Q: The target is a HAD domain-containing protein from Microbacterium: MSTPTITTRQRVLVVLDVDGTISPIPPRDGSGEPVWATPVAEPVLAALHELVSRPGVMLGWVTSWAPGMLQWLVRERLGGRLDGPYLPDEDDWDRGWRARSIVETVADTGVDTVVWIDDMAVRSTLMRGLGRAGLEPAVLVIRPDMYIGVTLQQARHAARFIDAVR

The starting design is a 73-residue minibinder: METEKEKLIKLAKEKGKEELIELFTLKNLKEIFAKLKDINIPKDVKKMVKRYGERFGEDSVNKVLYVYLESLA

Backbone model:
Amino acid sequence: MSTPTITTRQRVLVVLDVDGTISPIPPRDGSGEPVWATPVAEPVLAALHELVSRPGVMLGWVTSWAPGMLQWLVRERLGGRLDGPYLPDEDDWDRGWRARSIVETVADTGVDTVVWIDDMAVRSTLMRGLGRAGLEPAVLVIRPDMYIGVTLQQARHAARFIDAVR
Amino acid sequence: METEKEKLIKLAKEKGKEELIELFTLKNLKEIFAKLKDINIPKDVKKMVKRYGERFGEDSVNKVLYVYLESLA
């Protein structure tokens, strides 16, 4: 009779949006190039890449970018980094759709930690949804300034959070 | 010096998507969304144009279409 194998690992879901997060929203001025798909600086991308490449960390996208366009962004602007699936999506993008996608993913995967990096993130909506589903992951919400996108300090904060919840 | 619209028209021609050119000349979201119904582009791209127009205003529509056109190459 074999003894059950106890597997201890941290299972972390990192959730990203594109606009205002990875790709800052440019100021309107009427004279500039269309720079909508210009990502945050290389040190930030490298830090995020390292974060989501850790064992036990999963990346998921919550974005309104069409799949072909997101694939183009990853390939052409992110150097193949941050390649990952969309979280389950609903046809109706009401106010709570991002939080519901995350809750569904936590329920489906059993992750014990969520890091949500999104200029549109709403912590209270996410916590309410998790509570209704009886789910209790550790949660960090980071809301970048949509005109700046994720900063290096914010990426490092996410890394420290993941380290601390072990 | 080319305007944003002139760049978009040029790119649409390069990618064989000339039917998008009329969209670049429309001035408000109601007209843009009405014309969008007749344009032959993927449904998910149309959905994105509508969401961005509603969230960020009509100027964002051209930026979405720019990225779409770039993604075709």

Where do they meet?

A: Binder helices 4 and 5 cover a site rich in tryptophan, formed by target Trp36, Trp65, Met69, Trp72 and Trp93, along with acidic Asp19 and Asp119. Every structure and binding effect here is computed, not measured.

Q: What does Met48→Ile + Arg55→Asp do to the binder?

A: The predicted effect is strongly negative. In helix 4, Met48 touches target Trp65 and Met69, and Arg55 forms a salt bridge with target Asp119. The mutant has no reliable placement, perhaps partly because two acids would face each other.

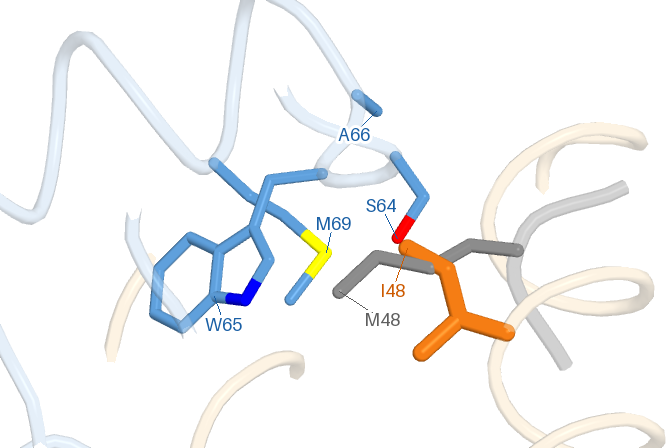
Met48→Ile near target Trp65 and Met69, with the old side chain gray, the new one orange and target residues blue. Dashes in these pictures mark polar contacts in a single prediction; the description keeps to bonds found in a majority of the models.

Q: And Glu4→Met + Tyr66→Met + Tyr68→Leu?

A: Binding is less likely, by the model, and the pose is uncertain. Only Tyr68, in helix 5, starts with a steady contact, so its ring may be missed at target Met69.

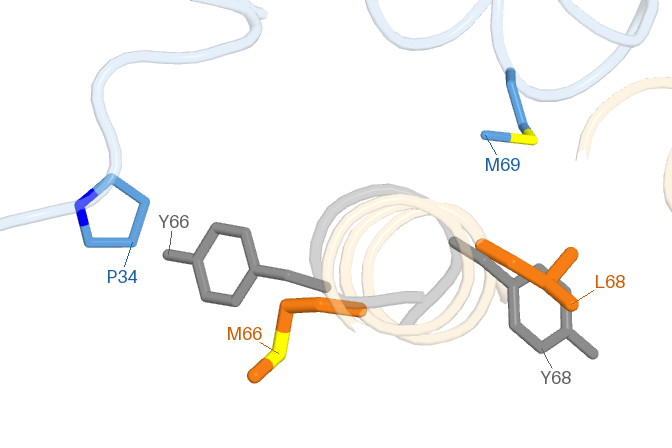
Tyr68→Leu + Tyr66→Met near target Pro34 and Met69.

Q: What about Asp44→Thr + Tyr68→Trp + Glu70→Tyr?

A: This mutant is far less likely to bind, by the model. The original residues touch target Ala66 and Pro67, Met69, and Trp72, respectively. Bigger rings might crowd that surface, but there is no dependable pose to check.

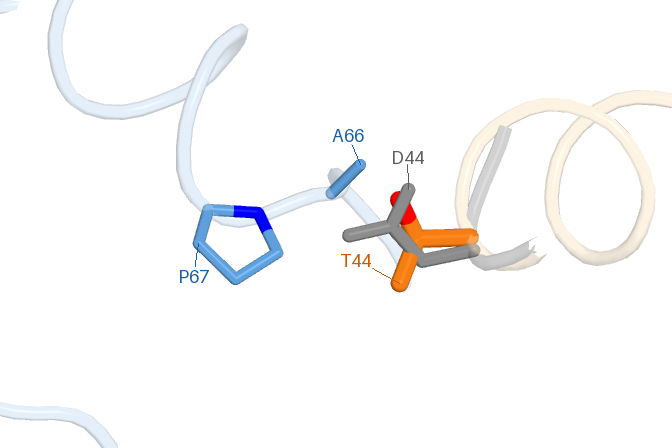
Asp44→Thr overlaid on the earlier pose, beside target Ala66 and Pro67.

Q: How does Lys7→Arg + Met48→Leu fare?

A: The predicted effect is strongly negative, with no settled pose. Lys7, in helix 1, has no steady partner, which suggests that target Trp65 and Met69 suit flexible, unbranched methionine better than leucine.

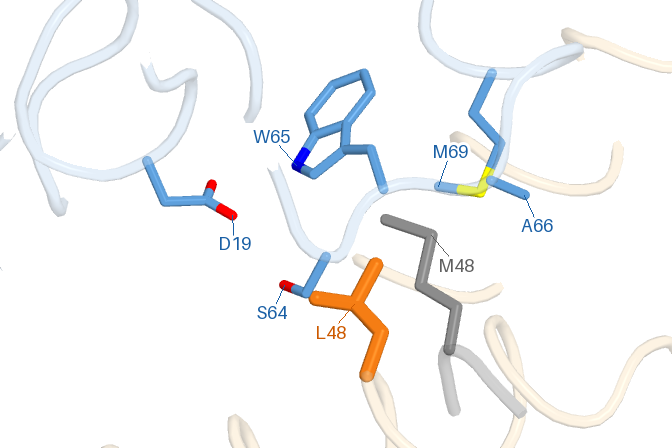
Met48→Leu near target Trp65 and Met69.

Q: And Met48→Phe + Lys63→Asp + Ser71→Lys?

A: Binding is much less likely, by the model, which cannot place this mutant reliably. Lys63 originally touches target Trp36, while Met48 and Ser71 both meet target Met69, a nonpolar patch that may resist a rigid ring or added charge.

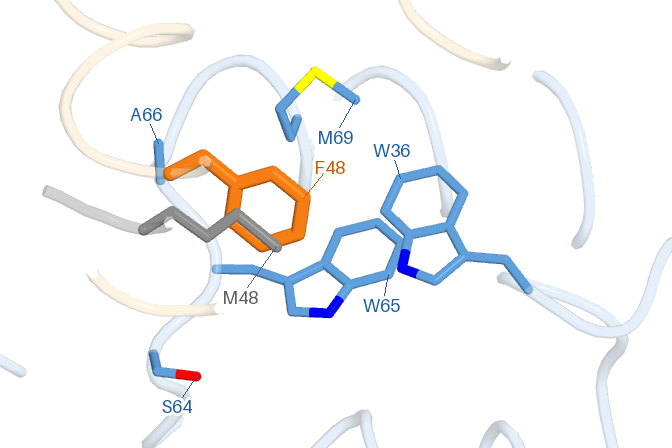
Met48→Phe near target Trp36, Trp65 and Met69.

Q: What comes of Val67→Phe + Glu70→Lys?

A: The predicted effect is negative, and the pose is unclear. Glu70 lies against target Trp72, and Val67 nestles among target Trp65, Met69 and Trp72, where phenylalanine may be too large.

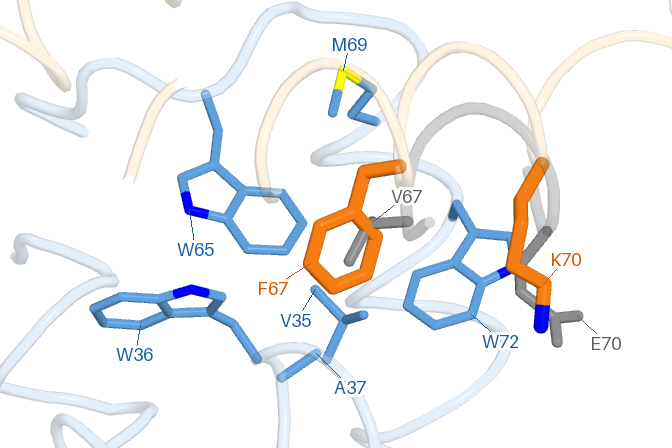
Val67→Phe + Glu70→Lys near target Trp65, Met69 and Trp72.

Q: And Met1→Glu + Phe56→Ile + Asp59→Glu?

A: The mutant is less likely to bind, by the model, and lacks a trustworthy pose. Only Phe56 starts with steady contacts, on target Ile25 and Trp36, which isoleucine may cover less well.

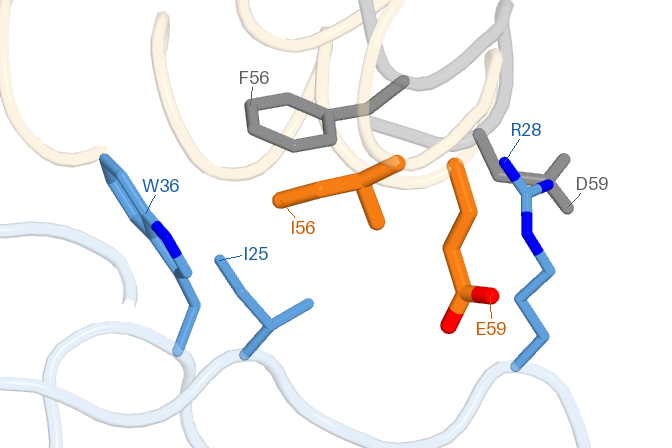
Phe56→Ile + Asp59→Glu near target Ile25, Arg28 and Trp36.

Q: What about Arg51→Asn + Phe56→Arg + Val67→Gly?

A: The predicted effect is strongly negative, leaving no clear placement. Arg51 rests on target Trp93, and the other two cover nonpolar patches, so several supports probably go at once. Glycine may also loosen helix 5.

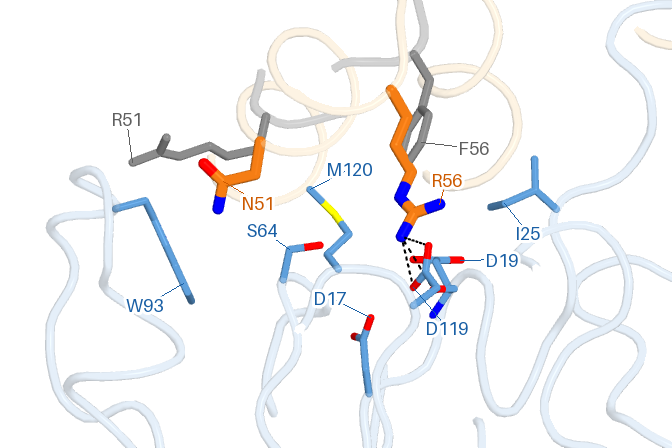
Phe56→Arg + Arg51→Asn near target Ile25 and Trp93.

Q: How does Glu4→Pro + Lys47→Arg + Lys63→Asp fare?

A: The predicted effect is positive, and this becomes the working design. Pro4 reaches target Glu33, and Asp63 pairs with target Arg28 while still touching Trp36. Position 47 stays on target Trp93, but its hydrogen bond moves from the backbone of target Asp91 to that of Ser64. Together these may outweigh binder Tyr52 and Phe56 leaving target Trp36.

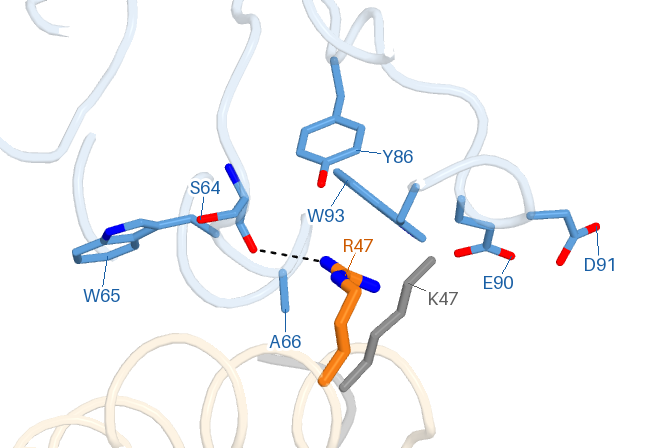
Lys47→Arg near target Ser64, Asp91 and Trp93.

Q: And Arg55→Phe + Asp63→Tyr + Glu70→Val?

A: It is less likely to bind than the working design, by the model. Val70 still touches target Trp72, but positions 55 and 63 lose their salt bridges to target Asp119 and Arg28. Binder Asp59 takes up the latter, apparently without compensating.

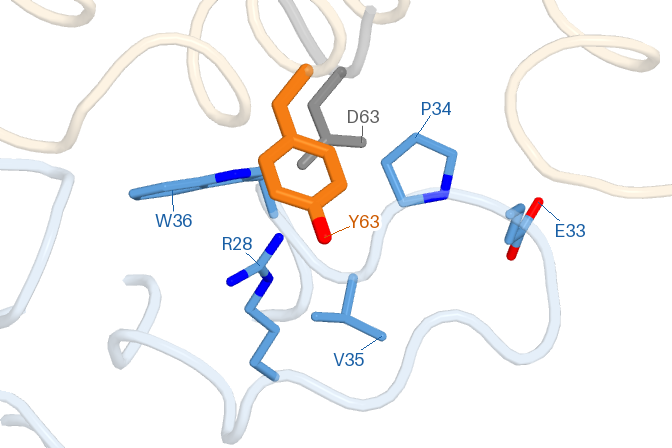
Asp63→Tyr near target Arg28, Pro34 and Trp36.

Q: What does Lys43→Arg + Asp44→Glu + Ser60→Asp do?

A: The predicted effect is about neutral, so the working design stays. Position 43 loses a salt bridge to target Asp91 while Asp60 gains one to target Arg28, possibly an even trade. Glu44 remains on target Ala66 and Pro67.

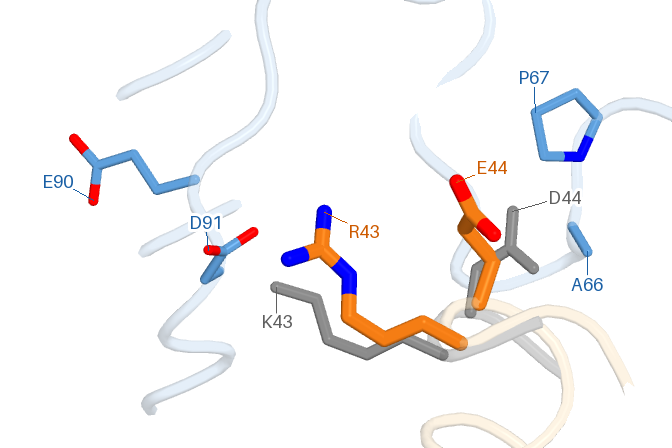
Asp44→Glu + Lys43→Arg near target Ala66, Pro67 and Asp91.

Q: And Met48→Phe + Asp59→Pro + Val64→Trp?

A: Binding is far less likely, by the model, with no credible pose. Met48 and, marginally, Val64 touch target Met69, where two rings may not fit. Proline could also disturb helix 5 beside target Arg28.

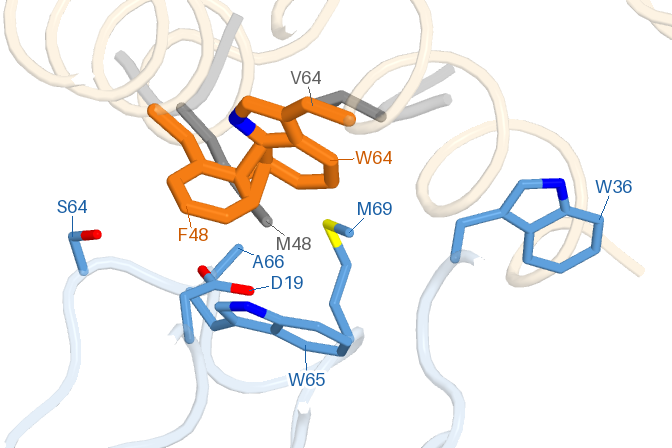
Met48→Phe + Val64→Trp near target Trp65 and Met69.

Q: What about Asp44→Ser + Glu70→Lys?

A: The predicted effect is negative. Lys70 stays on target Trp72. Ser44 removes an acid near target Glu90 but loses touch with target Pro67, which may matter more.

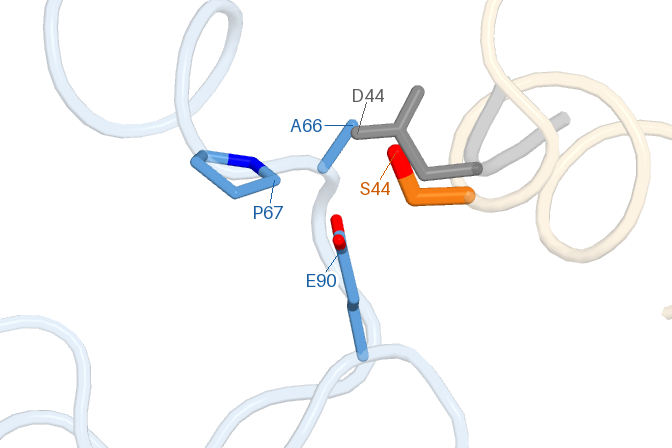
Asp44→Ser near target Ala66, Pro67 and Glu90.

Q: And Lys43→Ala + Tyr68→Asp?

A: This mutant is much less likely to bind, by the model, and its position is unresolved. Alanine cannot keep the salt bridge to target Asp91, and aspartate probably suits nonpolar target Met69 poorly.

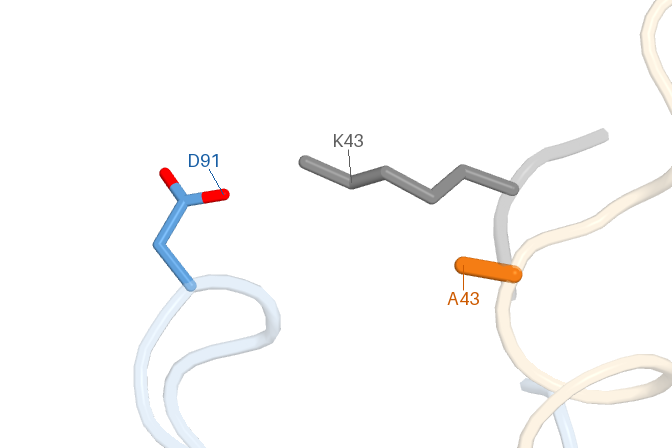
Lys43→Ala overlaid on the earlier pose, beside target Asp91.

Q: What comes of Tyr66→Ile + Val67→Ile + Glu70→Lys?

A: Binding is more likely, by the model, and all three substitutions are kept. Ile66 has no steady partner, while Ile67 may better fill the space among target Trp65, Met69 and Trp72. Lys70 adds a backbone hydrogen bond to target Trp72, though it lies near the like charge of target Arg77. Binder Tyr52 and Phe56 regain target Trp36, while binder Asp63 loses its salt bridge. Lys70 also occurs in two unfavorable mutants, so its own contribution is unclear.

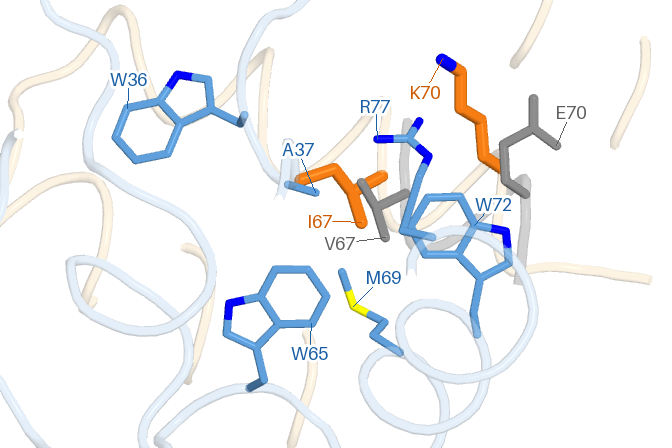
Val67→Ile + Glu70→Lys near target Trp65, Met69, Trp72 and Arg77.

Q: And Arg47→Leu + Arg55→Asn + Lys70→Trp?

A: The predicted effect is negative. Leu47 and Trp70 still lie against target Trp93 and Trp72, but the hydrogen bonds to target Ser64 and Trp72 go, as does the salt bridge to target Asp119. Packing alone seems a poor replacement.

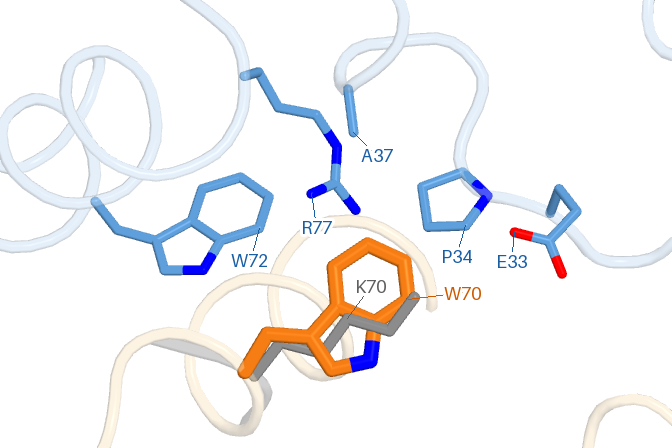
Lys70→Trp near target Pro34, Trp72 and Arg77.

Q: How does Asp44→Pro + Tyr52→Trp fare?

A: The predicted effect is positive, and both join the working design. Pro44 keeps target Ala66 and Pro67 and removes a like charge beside target Glu90, which now pairs with binder Arg47. Trp52 retains the hydrogen bond to target Asp19 and trades the one to target Trp65 for packing by its broader ring. Either substitution, or both, could be responsible.

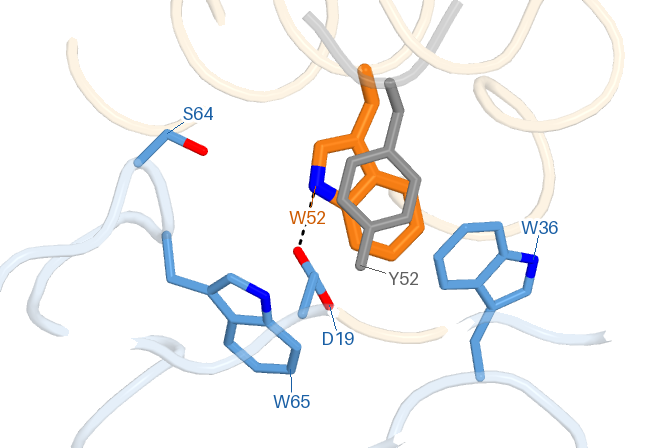
Tyr52→Trp near target Asp19, Trp36 and Trp65.

Q: And Trp52→Ile + Phe56→Val + Ile67→Val?

A: Binding is far less likely, by the model. Position 52 loses its hydrogen bond to target Asp19 and its contact with Trp65, and Val56 reaches only target Ile25. Val67 keeps its partners, so the missing rings are the likelier cause.

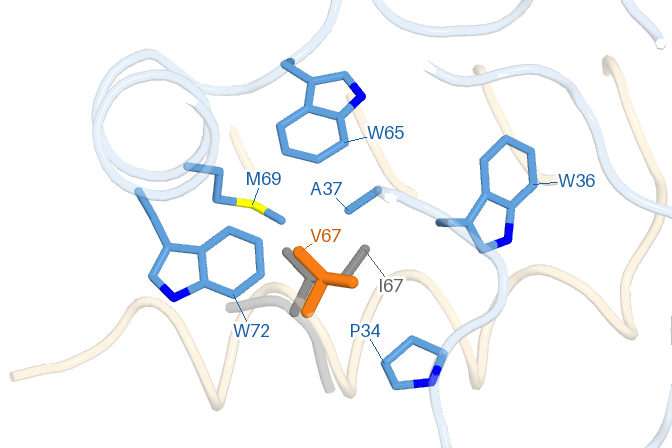
Ile67→Val near target Trp36, Trp65, Met69 and Trp72.

Q: What about Pro44→Leu + Trp52→Tyr + Phe56→Asp?

A: The predicted effect is strongly negative, with no reliable pose. Tyr52 serves in earlier working designs, so suspicion falls on an acid facing target Ile25 and Trp36, or on leucine beside target Pro67.

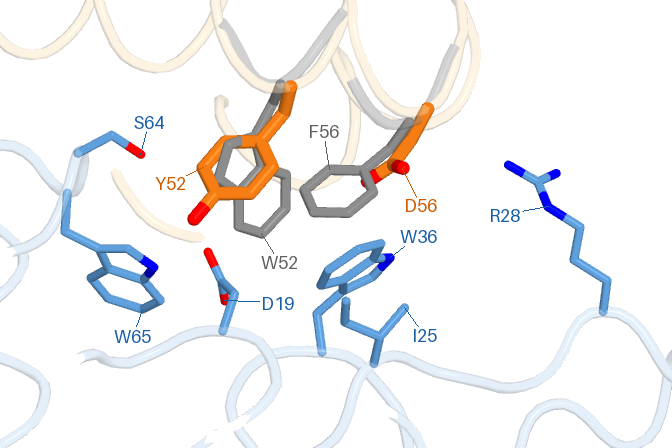
Trp52→Tyr + Phe56→Asp overlaid on the earlier pose, near target Asp19, Ile25 and Trp36.

Q: Which design is best overall?

A: The one carrying Glu4→Pro + Asp44→Pro + Lys47→Arg + Tyr52→Trp + Lys63→Asp + Tyr66→Ile + Val67→Ile + Glu70→Lys. By the model, it is far more likely to bind than the start, and its interface is confidently predicted.

Its sequence is: METPKEKLIKLAKEKGKEELIELFTLKNLKEIFAKLKDINIPKPVKRMVKRWGERFGEDSVNDVLIIYLKSLA

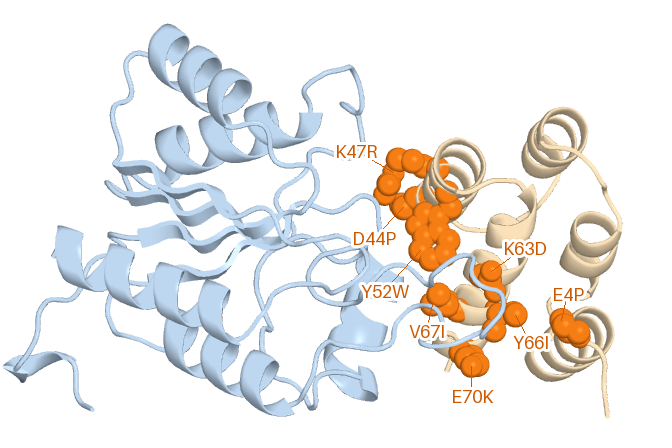
The final complex, with the target pale blue, the binder pale orange and side chains that differ from the start as orange spheres.

Q: What does this target want from a binder?

A: The predictions favor a closely fitted nonpolar center: Met48 on target Trp65 and Met69, a medium-sized Ile67 against those residues and target Trp72, and Tyr68 on target Met69. They also favor an aromatic hydrogen-bond donor at binder position 52, facing target Asp19, and a ring at 56 over target Ile25 and Trp36.

Around that center, they favor arginines at 47 and 55 for target Glu90 and Asp119, and proline at 44 against target Pro67. Binder Arg51, Asp63 and Lys70 meet target Trp93, Trp36 and Trp72, respectively.

They disfavor branched or aromatic replacements for Met48, smaller or charged residues at 56, glycine or phenylalanine at 67, and the loss of Arg55 or Tyr68. Every mutant combines substitutions, so each of these preferences is an inference.